Mutating a minibinder against an ASCH domain-containing protein

The surface this binder covers, on an ASCH domain-containing protein from Cytophagales, combines an exposed strand, a hydrophobic patch on neighbouring helices, and loops rich in glycine and charged residues. Every structure and binding effect described here is computed, and none is measured.

Target sequence: MDKTIKARVISLYQPYATLMVLGEKQNETRSWDTNYRGPVLIHATKSMPRWCLDLCRTEPFRSVLARHGYHSLSNLPMGAILGQVEIMDTMPSEVWLRKTAPHLFGLRNPRDVQEEHFGDYSPGRFAWRTTNPQRFETPYPAKGSQGFWYVNPELIPSYAD

Starting binder, 63 residues: PPPPDPDDYDPDQPPTDENGVYNPDKPSKYYIVFDDQEEGETDEEYYRRIAERNGLDPDDLLQ

Here is the predicted structure of the unmutated complex.
Amino acid sequence: MDKTIKARVISLYQPYATLMVLGEKQNETRSWDTNYRGPVLIHATKSMPRWCLDLCRTEPFRSVLARHGYHSLSNLPMGAILGQVEIMDTMPSEVWLRKTAPHLFGLRNPRDVQEEHFGDYSPGRFAWRTTNPQRFETPYPAKGSQGFWYVNPELIPSYAD
Amino acid sequence: PPPPDPDDYDPDQPPTDENGVYNPDKPSKYYIVFDDQEEGETDEEYYRRIAERNGLDPDDLLQ
């Protein structure tokens, strides 16, 4: 492995980090855009806003998490790299909302309604579409940082670049 | 209003106290902080300790 190449990581609050590596959350939303396309490790932060605790008990979070065996907050890893996804494309949040708006007289696609619950699509933000979610069997403890940050991939045995 | 993302704050630390001074040992009404689990501490012992530190009902973490 080329020792000058680092694995790219991004931090999310729980339960969003777990939803991402499960593939149930397919967009990451941020206030900034990126030209990066490729693999990114998903890190769950050590802290969370108090409302995130309540979120785990509200729909659609509760039912989606429960389908994967996450019945309580104690099941959600904190302060650790949970897995990886691949960033495929990005767009302004408003563009994503328009592309997923109901067609004439139709109801919105339930999957898109669920996806919107899993992010912040306020004006001026960006949706980063991801694919190929992989949840690691053993989370790898790590201290997080803002934005993209980097780790030596040799320290993460399950990582696949 | 949507909550702040990790990009707005250090994701591993609570926000500042009422005077604008960062204090990792003081609970915040806006953020929950999870200490490292101690060697030999069961999950139940850990989440009860976390609940006490953050002014939460332990049942909210252990359900």

The binder's proline-rich N-terminal loop drapes over the target, its short strand pairs with the target's strand, and its helices meet the hydrophobic patch. Each variant is built on the reference, the best design so far, and compared with it. All mutations are in the binder.

Problem 1. Binder loop residue D12 touches target K143 and hydrogen-bonds to the backbone of G144. Strand residue I32 pairs with target M48 and packs against M48, R50 and L53. What does D12S/I32V do?

Solution. It is predicted to be harmless, but no better, so the reference stays. Valine keeps isoleucine's contacts, probably because both are β-branched and suit a strand. Serine loses those of D12, which appear dispensable here.

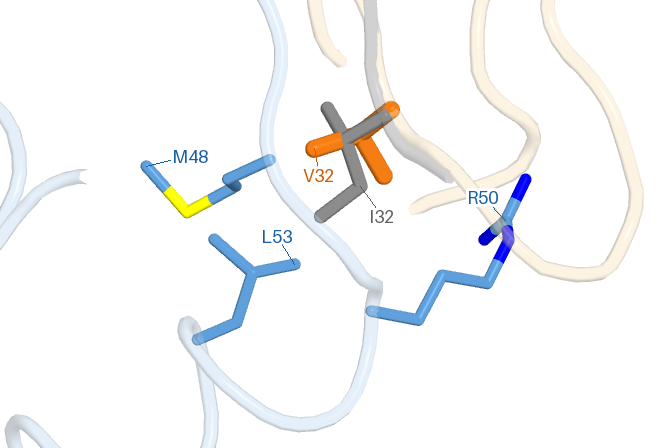
I32V beside target M48, R50 and L53, with the old side chain gray, the new one orange and the target blue. Each close-up shows one of several predicted models, with close polar atoms joined by dashes; the description keeps to bonds found in a majority of the models.

Problem 2. Just past the strand, binder F34 shares a backbone hydrogen bond with target K46 and rests on M48, L73 and M78. Helical L62 grazes target S72. How does F34E/L62I fare?

Solution. It underperforms in silico, with no reliable binding mode. Putting a charge into a hydrophobic patch is the likeliest cause.

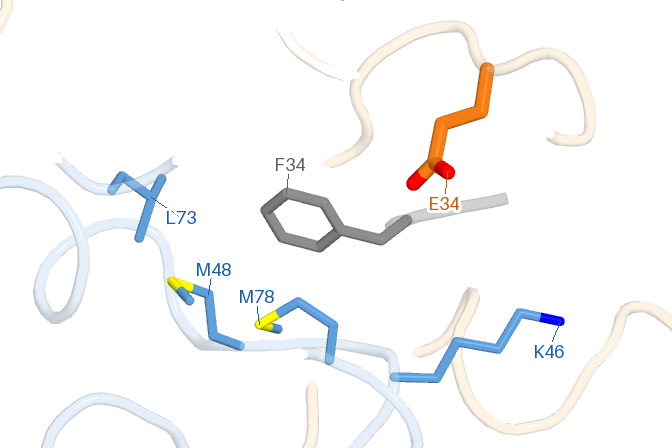
F34E near target K46, M48, L73 and M78, with the variant laid onto the earlier pose.

Problem 3. Binder I32 sits against target M48, R50 and L53, and loop residue L56 also touches target L53. What follows from I32W/L56F?

Solution. Computed binding goes down, and the binder's placement becomes uncertain. Two larger rings may crowd target L53.

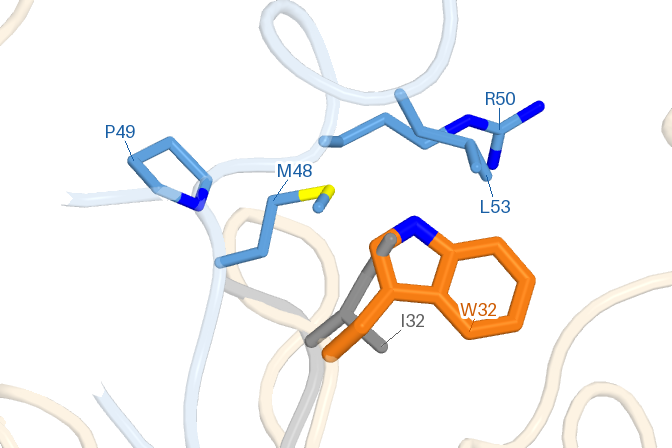
I32W beside target M48, P49, R50 and L53.

Problem 4. In the binder's strand, Y31 lies on target M48 and P49, next to I32 and its contacts with M48, R50 and L53. What about Y31H/I32Y?

Solution. The variant is inferior by the score and has no dependable docked structure. Valine was tolerated at 32 while both aromatic variants lose, suggesting limited room, though histidine may also contribute.

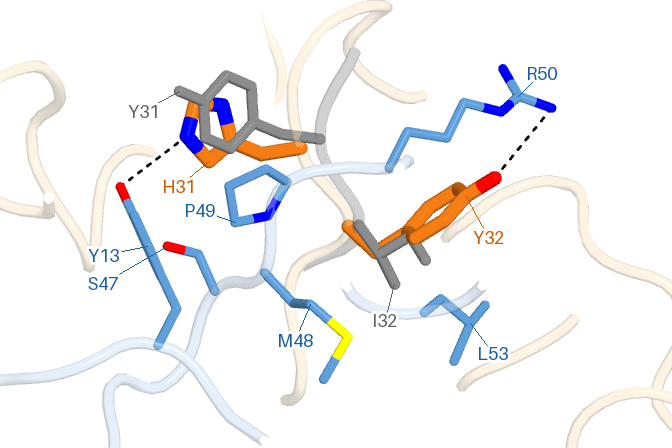
Y31H/I32Y near target Y13, M48, P49, R50 and L53.

Problem 5. Binder loop residue P6 nestles among target S11, L12, Y13 and T45, while D8 brushes Q146. What is expected of P6R/D8Y?

Solution. It is predicted to be harmful, and the complex cannot be modelled with confidence. A long, charged arginine probably fits poorly where a compact ring sat.

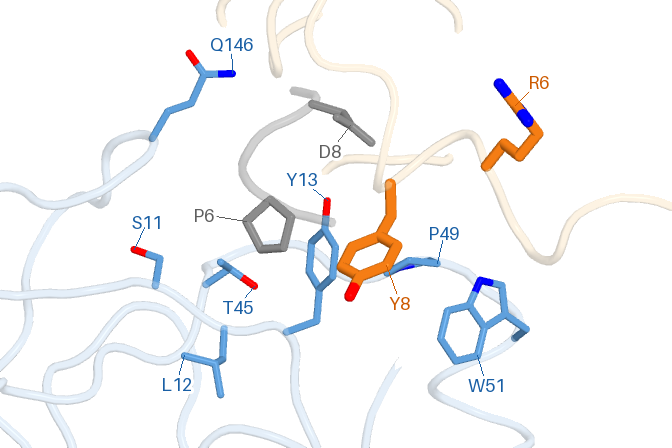
P6R/D8Y near target S11, L12, Y13, T45 and Q146, with the variant laid onto the earlier pose.

Problem 6. Binder P3 leans on target W51, and the backbone of loop residue S28 hydrogen-bonds to target R50. How does P3A/S28N compare?

Solution. Computed binding goes up sharply, and this becomes the reference. A3 packs against target Y16 and G119 and forms a backbone hydrogen bond with G119. N28 keeps the R50 bond, and binder P14 gains contact with target S47. Alanine supplies a backbone NH that proline lacks, a plausible explanation, although neither mutation is tested alone.

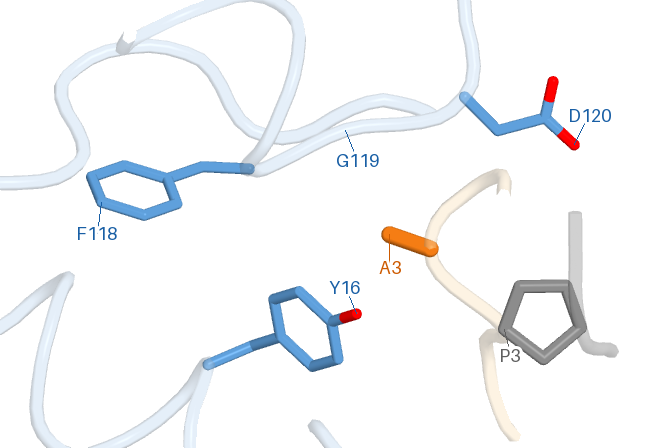
P3A beside target Y16, F118, G119 and D120, with the old binder laid onto the new pose.

Problem 7. In the binder's loop, P14 now touches target S47 and N28 bonds to R50. What happens with P14F/N28S?

Solution. The variant is far inferior by the score. Neither new residue holds a steady contact, and binder P11 leaves target G144 and S145. Since serine at 28 could bond to R50 originally, losing proline's rigidity may be the greater problem.

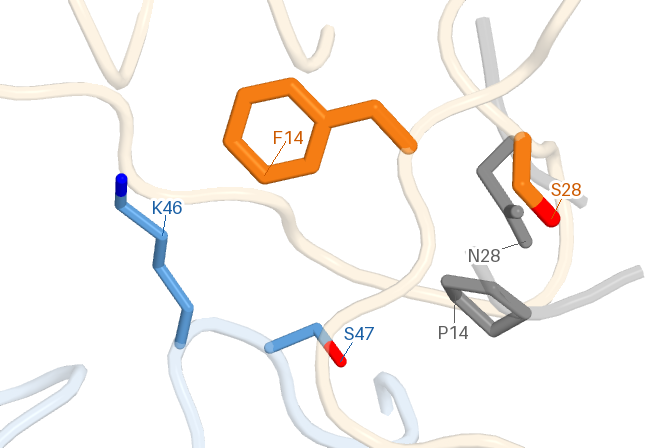
P14F/N28S, with target K46 and S47.

Problem 8. Binder A3 engages target Y16 and G119, while F34 contacts K46, M48, L73 and M78. What does A3S/F34M do?

Solution. It is predicted to diminish binding greatly. S3 loses both partners, and neighbouring prolines shift their contacts. M34 keeps most of its packing but misses target M48. Either a loosened N-terminus or a less filled patch could be responsible.

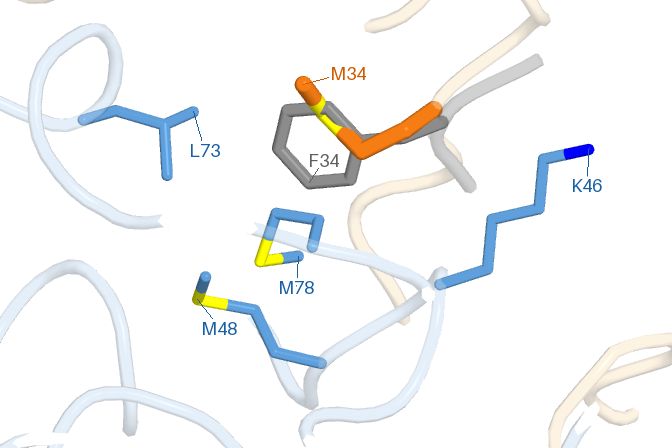
F34M beside target K46, M48, L73 and M78.

Problem 9. Binder loop residues D10 and K29 lie at the margins, D10 skimming target G144 and Q146, and K29 skimming R50. How does D10I/K29Y fare?

Solution. Computed binding falls steeply, and no trustworthy arrangement emerges. Such faint contacts do not explain the loss.

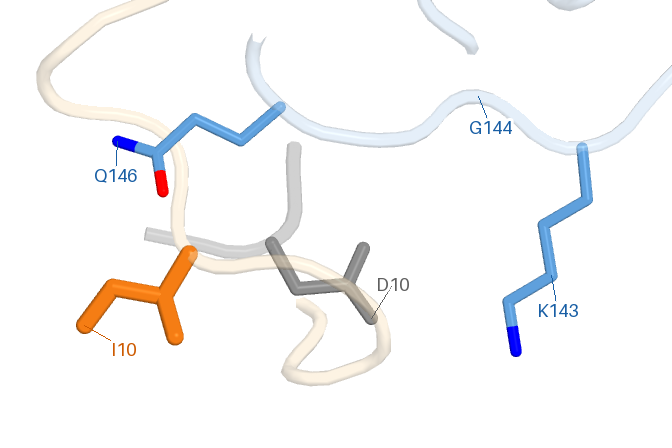
D10I near target K143, G144 and Q146.

Problem 10. Binder loop residue Y9 hydrogen-bonds to target Y13, and helical R53 has no lasting target contact. What follows from Y9F/R53K?

Solution. It outperforms the reference in silico and replaces it. F9, lacking the hydroxyl, only brushes target Y13 and Q146, and K53 still makes no steady contact. The hydrogen bond seems unnecessary, but the contacts leave the gain unexplained.

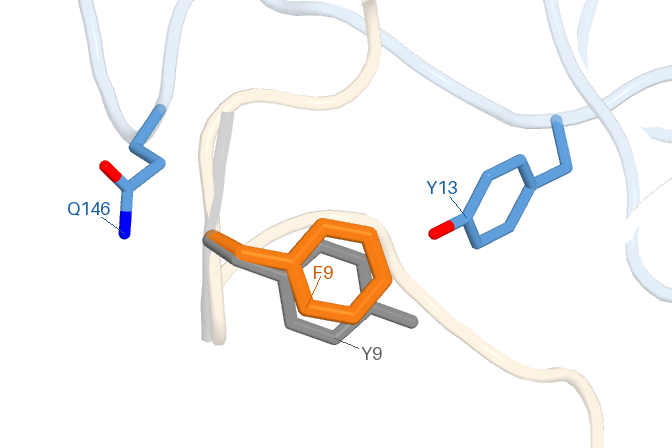
Y9F beside target Y13 and Q146.

Problem 11. Binder D12 touches target K46 and K143 and bonds to the G144 backbone. Loop residue D35 has no regular partner. What about D12E/D35M?

Solution. The pair is predicted to be very harmful. E12 gains a salt bridge with target K46 but loses G144, and binder A3 loses its bond to target G119. D12S gave up G144 without apparent cost, so the disturbed N-terminus or M35 may matter more.

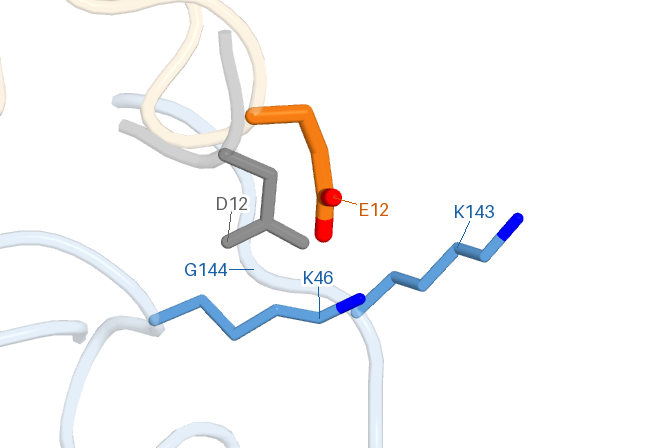
D12E beside target K46, K143 and G144.

Problem 12. Helical binder residue Y47 touches target S74 and hydrogen-bonds to its backbone, while L56 rests on target L53. How does Y47F/L56Y compare?

Solution. Computed binding goes down. Y56 additionally reaches target L73, but F47 cannot make the hydrogen bond, and binder L61 also loses its backbone bond to S74. The extra packing apparently fails to repay those losses.

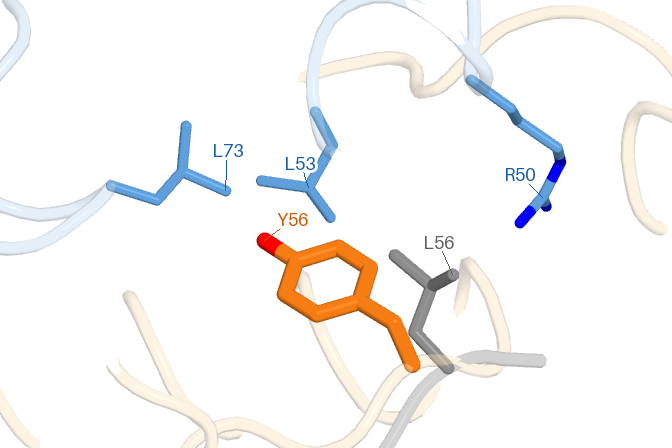
L56Y beside target R50, L53 and L73.

Problem 13. Binder A3 sits against target Y16 and G119. Helical L61 packs against target L53 and L73 and shares a backbone bond with S74. What does A3E/L61Y do?

Solution. It underperforms badly in silico, leaving the binder's position unresolved. Glutamate may be repelled by nearby target D120, or tyrosine may overfill the leucine's site.

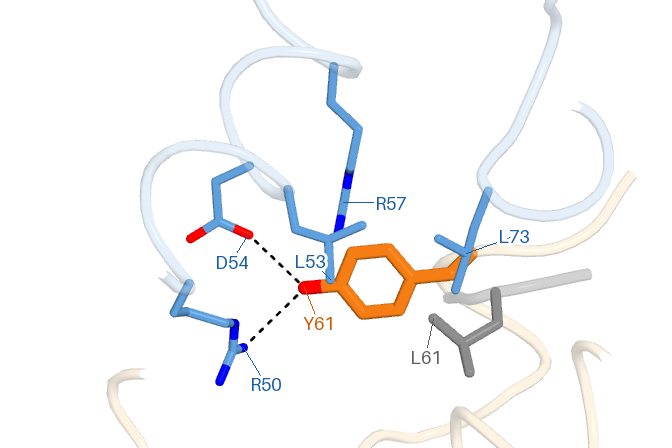
L61Y near target R50, L53, D54, R57 and L73.

Problem 14. Binder strand residue V33 lightly touches target K46 and S47, and loop residue D57 has no steady partner. What is expected of V33I/D57S?

Solution. It is predicted to boost binding and becomes the reference. The new side chains add no contacts. Elsewhere, binder D10 forms a salt bridge with target K143, and the backbones of binder D60 and Q63 bond to target R57, while some packing on target K46 and M48 disappears. The benefit is probably indirect.

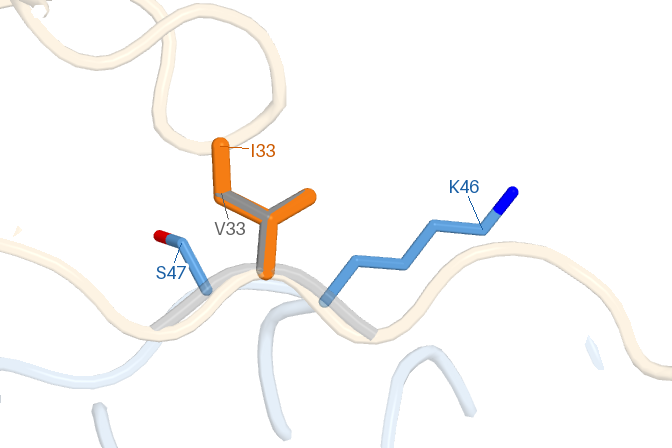
V33I beside target K46 and S47.

Problem 15. Binder P6 occupies the site formed by target S11, L12, Y13 and T45, and D10 pairs with K143. What happens with P6W/D10L?

Solution. Computed binding drops a long way. The binder shifts, W6 moves to target Y13, Y16 and W51, and the first three binder residues lose packing. The salt bridge also goes. Tryptophan seems too large for proline's site.

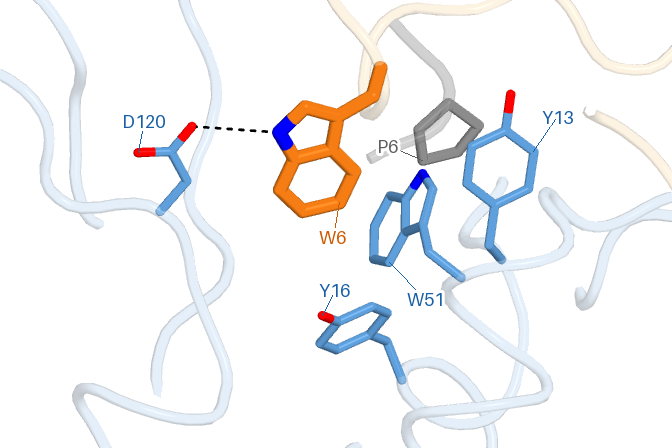
P6W near target Y13, Y16, W51 and D120, with the old binder laid onto the new pose.

Problem 16. Binder P2 lies against target D120, and F9 grazes Y13 and Q146. How does P2E/F9S fare?

Solution. It is markedly inferior by the score. Although S9 gains a backbone bond to target Q146, E2 has no stable contact, and binder A3 loses target Y16 and G119. Repulsion from D120 may dislodge the N-terminus.

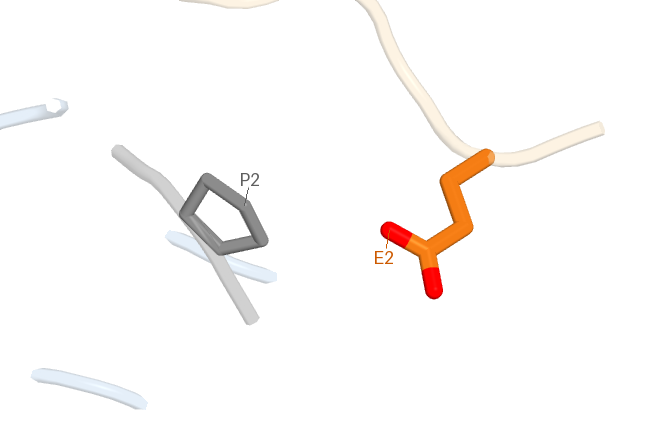
P2E, with the old binder laid onto the new pose and no target residue close enough to draw.

Problem 17. Binder P14 touches target S47, and loop residue D36 forms a salt bridge with target K46. What follows from P14G/D36S?

Solution. It is predicted to diminish binding substantially. G14 hardly reaches S47, the salt bridge vanishes, and binder F34 leaves target L73. Both variants replacing P14 lose heavily, consistent with proline bracing the loop, though the lost charge may count too.

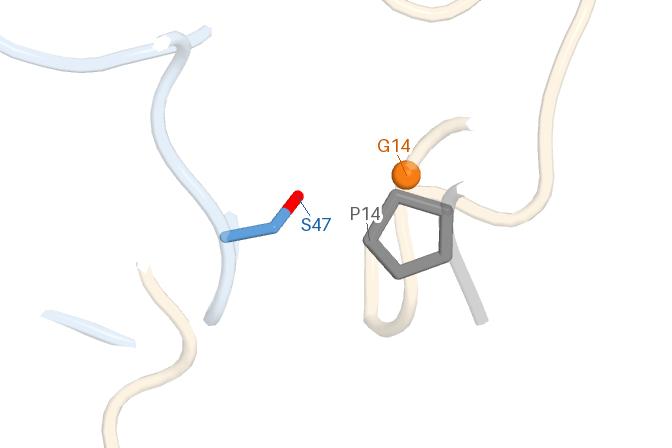
P14G beside target S47.

Problem 18. Binder P6 contacts target S11, L12, Y13 and T45, and the K29 backbone bonds to target R50. What does P6F/K29E do?

Solution. Computed binding goes down sharply. F6 keeps proline's partners and adds a backbone bond to target Q146, but E29 loses the R50 bond and binder A3 loses its bond to target G119. The larger ring may distort the surrounding loop.

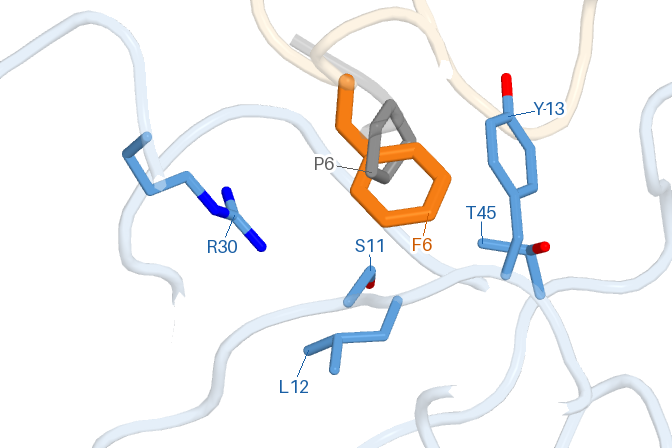
P6F among target S11, L12, Y13, R30 and T45.

The best design is variant 14, carrying P3A/Y9F/S28N/V33I/R53K/D57S. It is far superior to the start by the score, and its interface is confidently modelled.

Final binder: PPAPDPDDFDPDQPPTDENGVYNPDKPNKYYIIFDDQEEGETDEEYYRRIAEKNGLSPDDLLQ

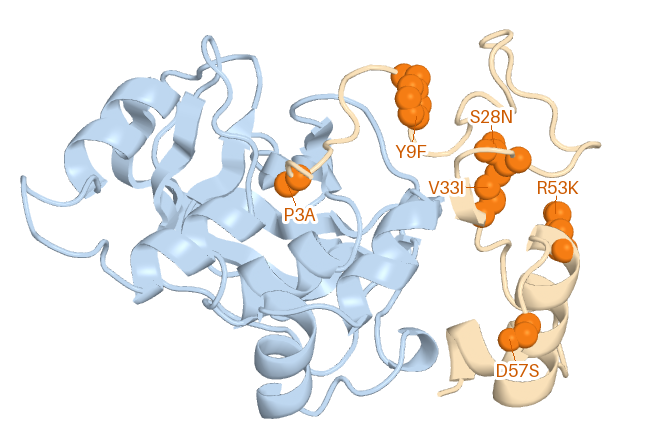
The final complex, with the target pale blue, the binder pale orange and side chains differing from the start as orange spheres.

Because mutations come in pairs, preferences at single positions remain inferences. The predictions favor an N-terminal loop with alanine at binder position 3, bonded to target G119, and prolines at 2, 6 and 14. Aspartates at binder positions 5, 7, 10 and 36 complement target R125, R30, K143 and K46.

Along the target's strand, the predictions favor backbone pairing, with isoleucine or valine at binder position 32. For the hydrophobic patch of target M48, L53, L73 and M78, they favor binder F34, L56 and L61, with Y47 bonding to target S74. They disfavor acids at binder positions 2, 3 and 34, bulky replacements at 6, 32, 56 and 61, and new contacts that come at the cost of existing backbone hydrogen bonds.